Q: The target is a CHRD domain-containing protein from Erythrobacteraceae.

Target sequence: MIIRSLTSLAALSSLAACSTIDSDTVGFVEATYDAELNGASVVGTGDPDGTAVAQVTVTRDTDAVCYNVWNVRNIGAATGAHIHRGVAGQNGPVVAALEGAEGQGWNGCVERTGLADEILTSGPQQYYVQVHTSDYPNGAIRGQLSID

Starting binder: DEAIEEFARRLARRAFDAFLQWRRRNNNDDDDDDGGGSMAREFHALMTIAQSHFRERFSSFSRSSSISSAEEERAQKLLFRYAHRLFVRDRRQ

Folding the sequences together gives this model.
């Protein structure tokens, strides 16, 4: 007495593809981050009409941080542009000075040892791009780095 | 939207090919093989070439595809993103 049915439990496929690809050691880790620069994002008083777009590409295996700041609108004469470390709403230190032609935007690369890795590890929201002008020496327009 | 992405990708490839020709000419004046200062100079050249190609071709693309100014900014953003990718991956070789 008592018939036991055999129940087949054949469907336990664990997706062991949870290996976070250690792209840091593979040497392929690169990321391009965007920033939308505006005056409202400046700590303190920014240029209320100023805008720009920035893109920053970080490449760990070359220690490169390459950037372009373009579509610059409605700001006065620029005196400099930087990448800073700091979360939104806080000021922080310059980690890179950007090179550019007056009135044409900024583009180039910084080869500071470890900076690309710091940005990749800390995350883009820990960094911002800021443009300074004669009228706004503490910052005219600012934007945090972000994904997309 | 698909048209914008395709425009940007094709233009980035063309700009990068022009950049490679520029690099061949400028590497014949080899005074430093290290590449440190040359990386920034090369990237600047690529961005300059990409901006120039965008300026030349966007008006025609814009007319045929009815592109807004917001879509223009997106096209430039995609162009530069593709150009960044081509640049960093080429330097890995």
């Amino acid at each position: 007495m008592i018939i036991r049915s055999l129940t087949s439990l054949a469907a336990l496929s664990s997706l062991a593809a949870c290996s976070t690809i250690d792209s840091d050691t593979v040497g392929f880790v690169e990321a391009t981050y965007d920033a939308e620069l505006n005056g409202a994002s400046v700590v303190g008083t920014g240029d209320p009409d100023g805008t720009a777009v920035a893109q920053v590409t970080v490449t760990r295996d070359t220690d490169a941080v390459c950037y372009n700041v373009w579509n610059v609108r409605n700001i006065g004469a620029a005196t400099g542009a930087h990448i800073h470390r700091g979360v939104a709403g806080q000021n922080g230190p310059v980690v890179a000075a950007l090179e550019g032609a007056e009135g044409q935007g900024w583009n180039g690369c910084v080869e500071r040892t470890g900076l690309a890795d710091e940005i990749l590890t800390s995350g883009p929201q820990q960094y911002y791009v800021q443009v300074h002008t004669s009228d706004y020496p503490n910052g005219a327009i600012r934007g945090q780095l972000s994904i997309d | 939207d698909e048209a914008i992405e395709e425009f940007a990708r094709r233009l980035a490839r063309r700009a990068f090919d022009a950049f490679l020709q520029w690099r061949r000419r400028n590497n014949n004046d080899d005074d430093d093989d290290d590449g440190g200062g040359s990386m920034a100079r090369e990237f600047h050249a690529l961005m300059t070439i990409a901006q120039s190609h965008f300026r030349e071709r966007f008006s025609s693309f814009s007319r045929s595809s009815s592109i807004s100014s917001a879509e223009e900014e997106r096209a430039q953003k995609l162009l530069f993103r593709y150009a960044h990718r081509l640049f960093v991956r080429d330097r890995r070789q």

A: Every structure and effect on binding here is a computational prediction, not a measurement.

Q: In the binder, Met39 touches the target's Ala64, Cys109 and Glu111, and Gln76 touches its Trp70. Is Met39Ile/Gln76Glu a help, a hindrance or neither?

A: A large predicted hindrance. Glu76 hydrogen-bonds to the target's Trp70 and Asn71, but Ile39 trades Ala64 and Cys109 for Thr62. Branched isoleucine may lack methionine's reach.

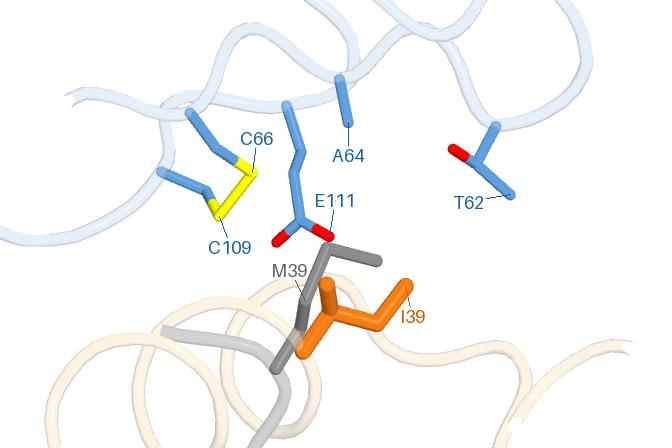
Met39Ile near the target's Ala64, Cys109 and Glu111, with the old side chain gray, the new orange and target residues blue. These views use one predicted model apiece and draw its polar contacts as dashes; only those that persist from model to model count as bonds in the text.

Q: Glu73 meets the target's Val53, Trp70 and Asn71, near like-charged Glu36; Arg92 touches its Phe28 and salt-bridges Asp61. Does Glu73Asp/Arg92Met increase binding, decrease it or leave it unchanged?

A: Predicted binding decreases sharply, and the binder shifts. Asp73 keeps only its Asn71 hydrogen bond, and Met92 cannot form the salt bridge. Either loss could matter.

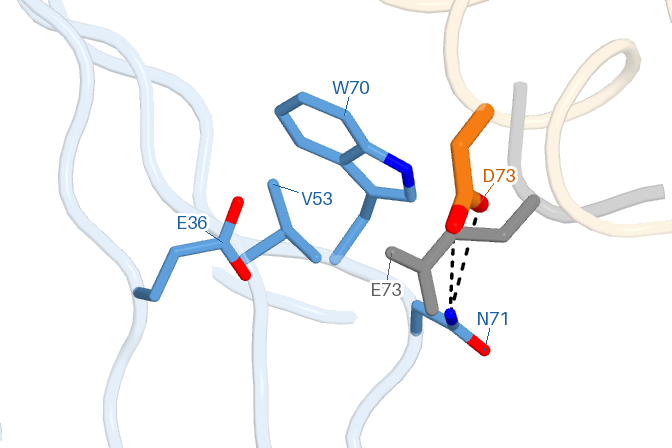
Glu73Asp with the target's Glu36, Val53, Trp70 and Asn71.

Q: Gln76 and Phe80, on the binder's third helix, both touch the target's Trp70. After Gln76Met/Phe80Val, how well does it bind?

A: Far less well, in the model. Both still reach Trp70, and Val80 adds the target's Gln55 and Asn68, but small valine may replace an aromatic ring poorly.

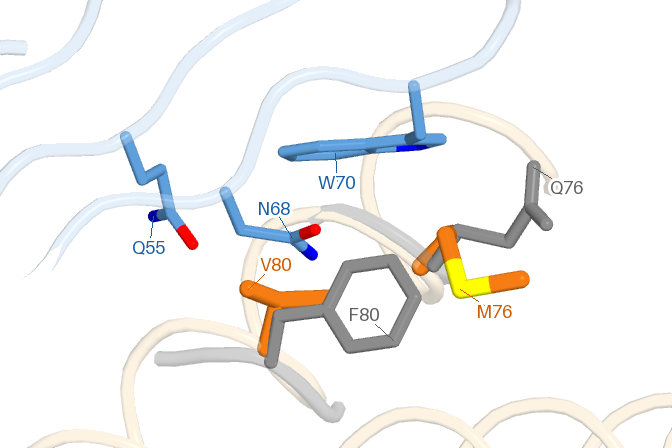
Gln76Met/Phe80Val with the target's Gln55, Asn68 and Trp70.

Q: Gln76 touches the target's Trp70; His84 touches its Gln55 and hydrogen-bonds to Thr57 and Asn68. Does Gln76Ser/His84Asn make the binder stickier?

A: No, about equally sticky by prediction, so the start remains the current lead. Ser76 hydrogen-bonds to Trp70 and Asn84 to Thr57, suggesting smaller polar residues suffice.

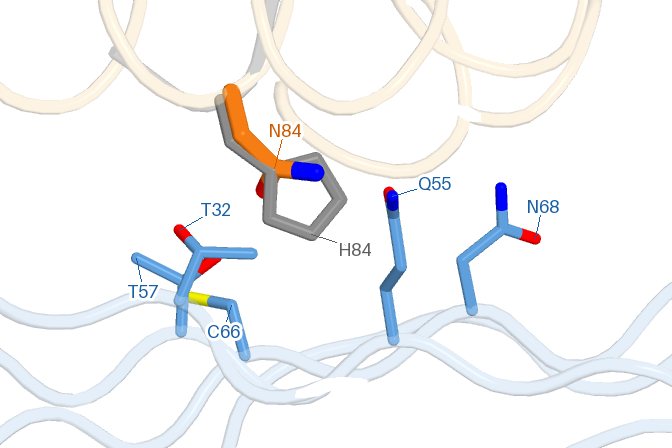
His84Asn with the target's Gln55, Thr57 and Asn68.

Q: Phe80 rests on the target's Trp70, and Arg92 pairs with its Asp61. What is your verdict on Phe80Tyr/Arg92Gln?

A: A major predicted hindrance, with no reliable placement of the binder. An added hydroxyl or the lost charge might be responsible.

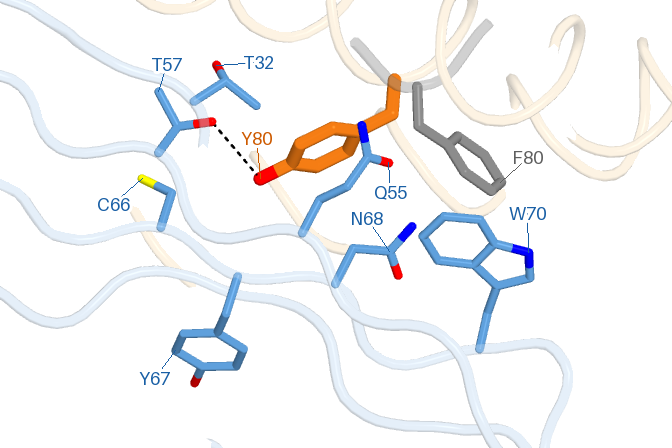
Phe80Tyr with the target's Gln55, Asn68 and Trp70.

Q: The binder's Gln21, on the first helix, and Asp29, in a loop, make no lasting target contact. How would you classify binding after Gln21Arg/Asp29Asn?

A: Essentially unchanged in the model, probably because neither replacement engages the target either. The changes are not kept.

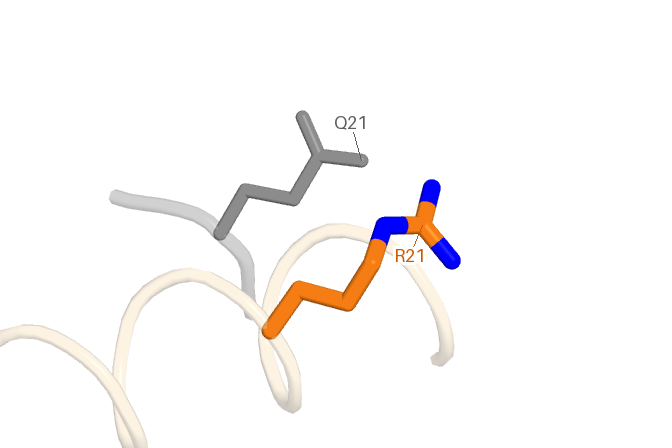
Gln21Arg, with no target residue close enough to draw.

Q: Back at Gln76 and Phe80, both against the target's Trp70, how well does Gln76Phe/Phe80Val bind?

A: Much less well, the prediction says. The binder shifts; Phe76 touches Trp70, but Val80 reaches only the target's Gln55. A ring at 76 apparently cannot substitute for the one at 80.

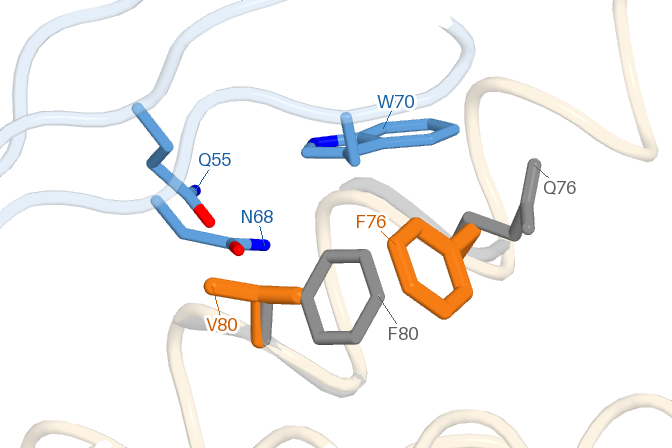
Gln76Phe/Phe80Val with the target's Gln55, Asn68 and Trp70, the old binder overlaid on the new pose.

Q: Arg81 hydrogen-bonds to the target's Thr32 backbone and salt-bridges its Asp34; Arg89 pairs with its Glu30. Is Arg81Ala/Arg89His stickier?

A: No, predicted to be far less sticky. Ala81 makes only a backbone hydrogen bond to the target's Gln55, and His89 grazes Thr25 and Phe28. These acidic strands probably favor long, positive partners.

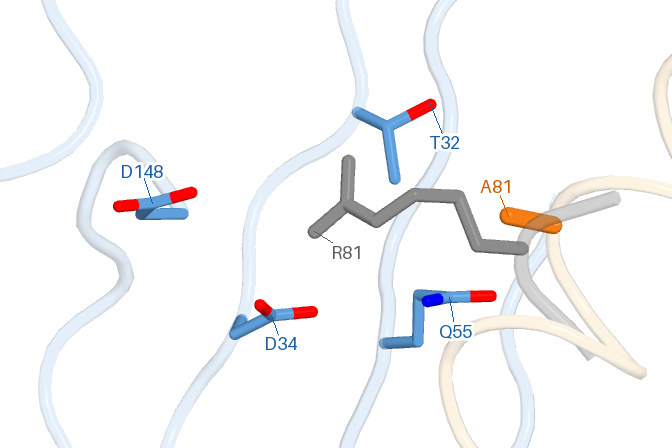
Arg81Ala with the target's Thr32, Asp34 and Gln55.

Q: Phe43, on the second helix, lies against the target's Cys66, Tyr67, Gly108 and Cys109; Arg89 pairs with its Glu30. Does Phe43Lys/Arg89Lys help or hinder?

A: It hinders greatly, by prediction. Lys43 retains only the cysteines, and Lys89 loses Glu30 despite staying positive. The largely nonpolar cysteine patch probably suits a ring better than a charge.

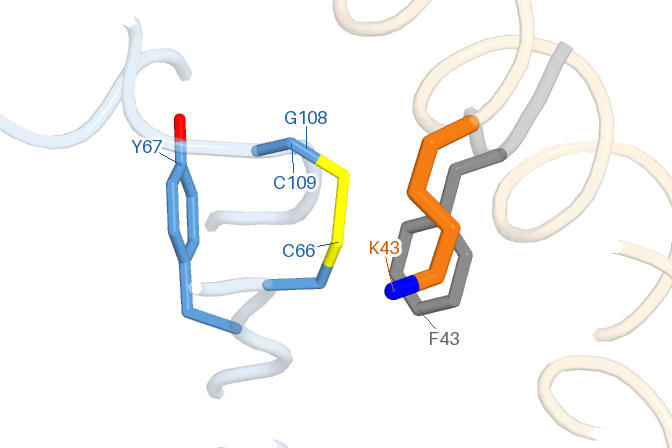
Phe43Lys with the target's Cys66, Tyr67, Gly108 and Cys109.

Q: The binder's Thr48 has no stable contact, while Phe80 touches the target's Trp70. Which way does Thr48Ser/Phe80Trp move binding?

A: Computed binding decreases steeply, leaving no trustworthy pose. Tryptophan may be too bulky here, though Ser48 could contribute.

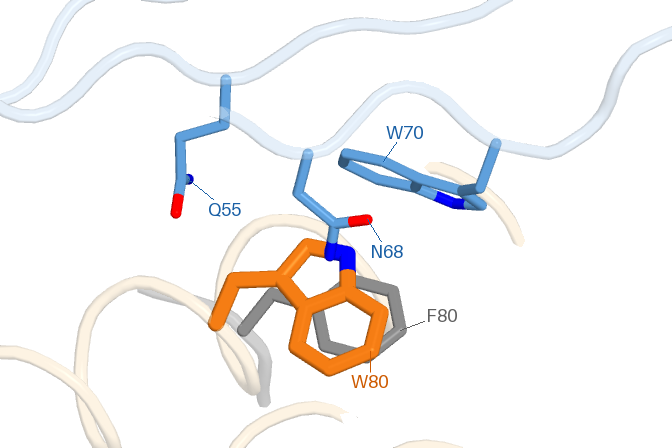
Phe80Trp with the target's Gln55, Asn68 and Trp70.

Q: Phe43 covers the target's cysteine patch, and Arg92 meets its Phe28 and Asp61. How well does Phe43Met/Arg92Trp bind?

A: Less well, according to the model. Met43 keeps the patch except Tyr67; Trp92 touches the target's Phe28 and Thr62 but forfeits the salt bridge. Nonpolar contact seemingly fails to compensate.

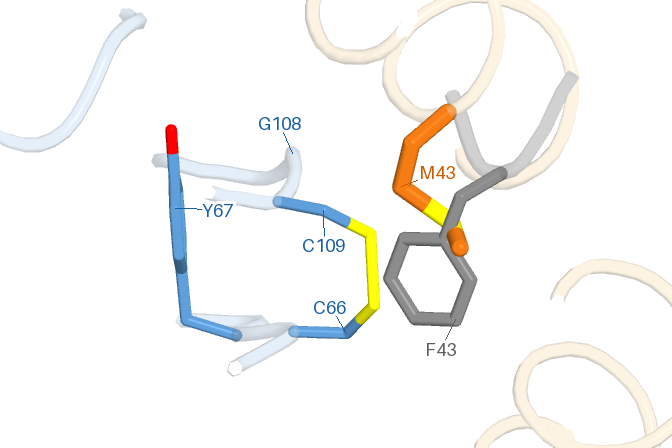
Phe43Met with the target's Cys66, Tyr67, Gly108 and Cys109.

Q: His44 hydrogen-bonds to the target's Asn107; Glu73 meets its Val53, Trp70 and Asn71, near Glu36. Does His44Ser/Glu73Leu make the binder stickier?

A: Yes, stickier by prediction, and this variant becomes the current lead. Ser44 preserves the Asn107 bond, and Leu73 nestles against Val53 and Trp70. Removing repulsion from Glu36 while keeping nonpolar contact plausibly helps, though neither change is isolated.

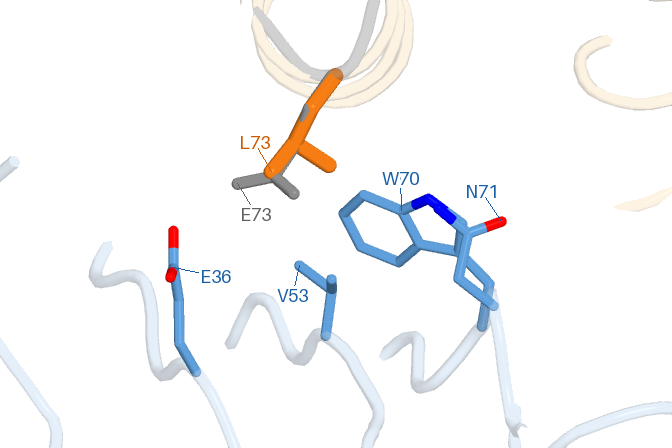
Glu73Leu with the target's Glu36, Val53, Trp70 and Asn71, the old binder overlaid on the new pose.

Q: In the current lead, Gln76 hydrogen-bonds to the target's Trp70 and Asn71, and His84 to its Thr57. What is the verdict on Gln76Glu/His84Asn?

A: A predicted help, so both join the current lead. Glu76 bonds to Trp70, Asn84 to Thr57, and the binder's Arg81 regains a lapsed bond to the target's Thr32 backbone. Each change appeared earlier without a gain, so context seems important.

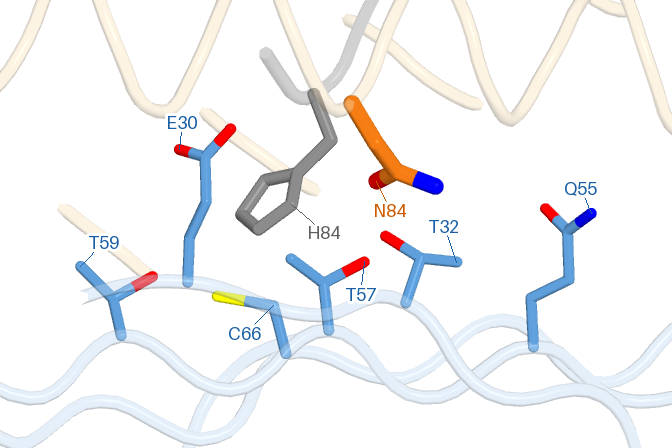
His84Asn with the target's Glu30, Thr32, Gln55 and Thr57.

Q: Leu73 now touches the target's Val53, and Phe80 its Trp70. How would you classify binding after Leu73Ile/Phe80Tyr?

A: Strongly decreased, in the model. Ile73 only brushes Val53 and Asn71, while Tyr80 still meets Trp70. Isoleucine's shape may fit poorly, although tyrosine has now accompanied a large drop twice.

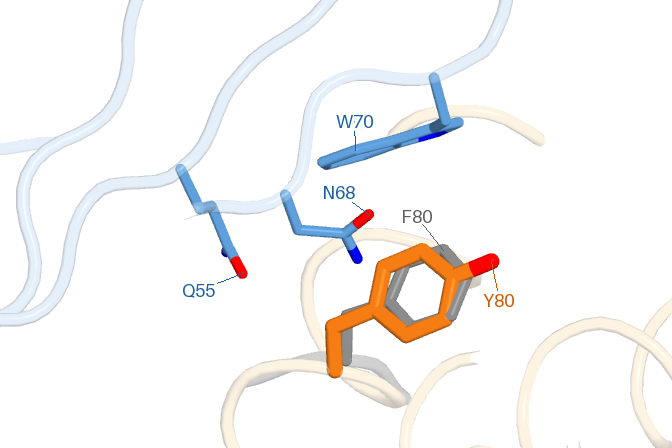
Phe80Tyr with the target's Gln55, Asn68 and Trp70.

Q: The binder's Gln51, on the second helix, has no persistent contact, and Phe80 touches the target's Trp70. After Gln51His/Phe80Met, how well does it bind?

A: Better, by prediction, making this the current lead. His51 hydrogen-bonds to the target's Asn68 and joins Met80 against Trp70. Flexible methionine may leave room for the histidine.

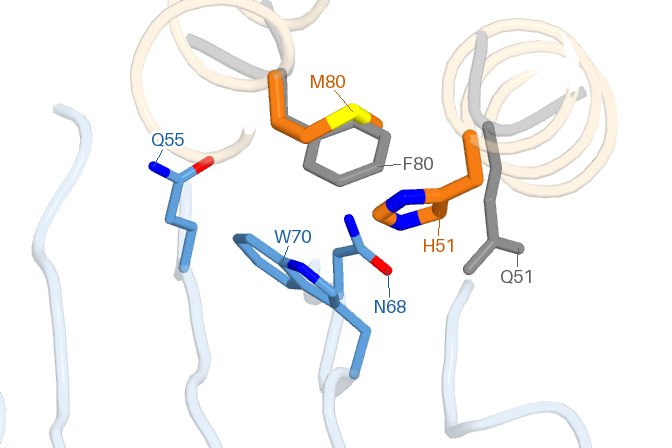
Gln51His/Phe80Met with the target's Gln55, Asn68 and Trp70.

Q: The binder's Glu56 makes no lasting contact, and Met80 touches the target's Trp70. Is Glu56Arg/Met80Phe stickier?

A: No, less sticky in the model. Arg56 stays unengaged and Phe80 touches Trp70, but His51 loses the target's Asn68 and Trp70. The restored ring may crowd it out.

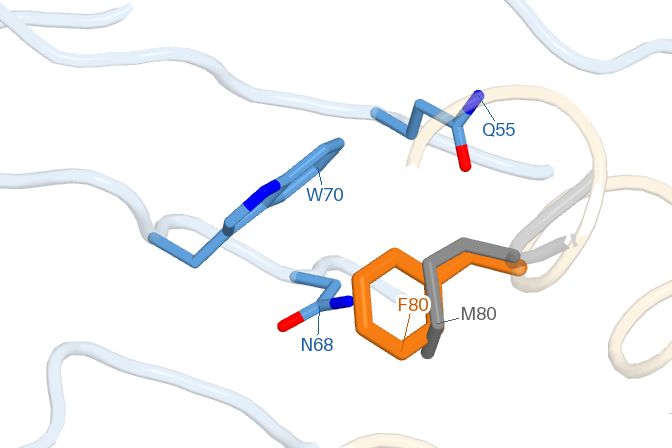
Met80Phe with the target's Gln55, Asn68 and Trp70.

Q: Ala40 touches the target's Cys109, and the binder's Glu56 is unengaged. Is Ala40Ser/Glu56Arg a help, a hindrance or neither?

A: Neither, really, by prediction, so the current lead stands. Ser40 adds contact with the target's Gly108 and a hydrogen bond to the Cys109 backbone, without evident benefit. Arg56 again finds no partner and seems tolerated, pointing to Phe80 for the previous drop.

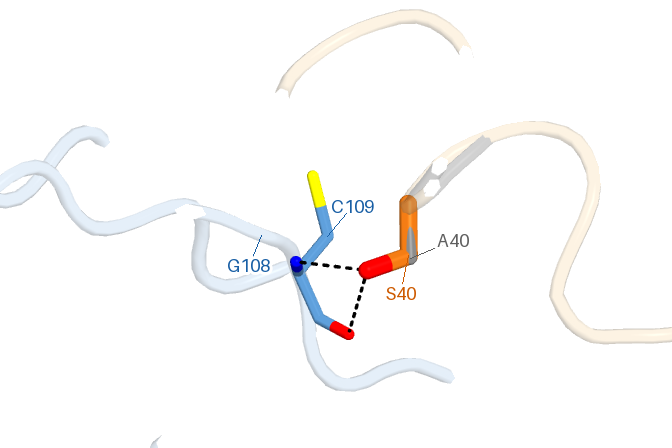
Ala40Ser with the target's Gly108 and Cys109.

Q: Which design comes out best overall?

A: The one carrying His44Ser/Gln51His/Glu73Leu/Gln76Glu/Phe80Met/His84Asn, predicted to bind far better than the start, with a confidently modelled interface.

Final binder: DEAIEEFARRLARRAFDAFLQWRRRNNNDDDDDDGGGSMAREFSALMTIAHSHFRERFSSFSRSSSISSAEELRAEKLLMRYANRLFVRDRRQ

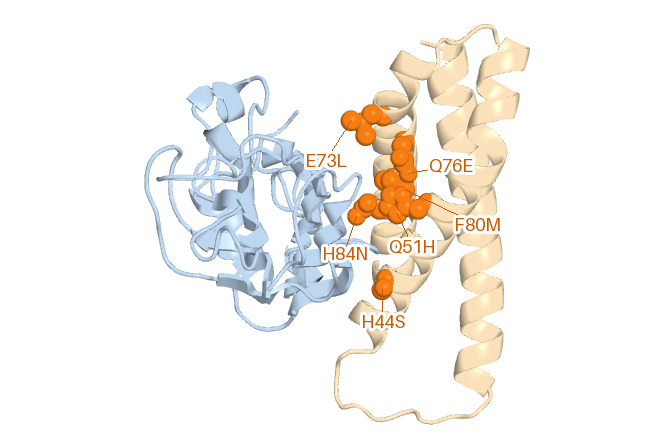
The final complex, with the target pale blue, the binder pale orange and side chains differing from the start as orange spheres.

Q: What does this target want from a binder?

A: Since changes came in pairs, individual preferences are inferred. On the binder's second helix, the predictions favor nonpolar Met39 and Phe43 over the target's Cys109 patch, a small residue at 40, and a hydrogen-bonding Ser44 by its Asn107. Around the target's Trp70, they favor His51 together with flexible Met80, plus polar Glu76, with uncharged Leu73 against its Val53. Asn84 suffices for the target's Thr57, while Lys77, Arg81, Arg89 and Arg92 pair with its acidic Glu36, Asp34, Glu30 and Asp61, respectively.

The predictions argue against replacing those arginines, putting a charge at 43, using isoleucine at 39 or 73, or an acid at 73. At 80, they disfavor valine, tyrosine and tryptophan, and phenylalanine once His51 is present.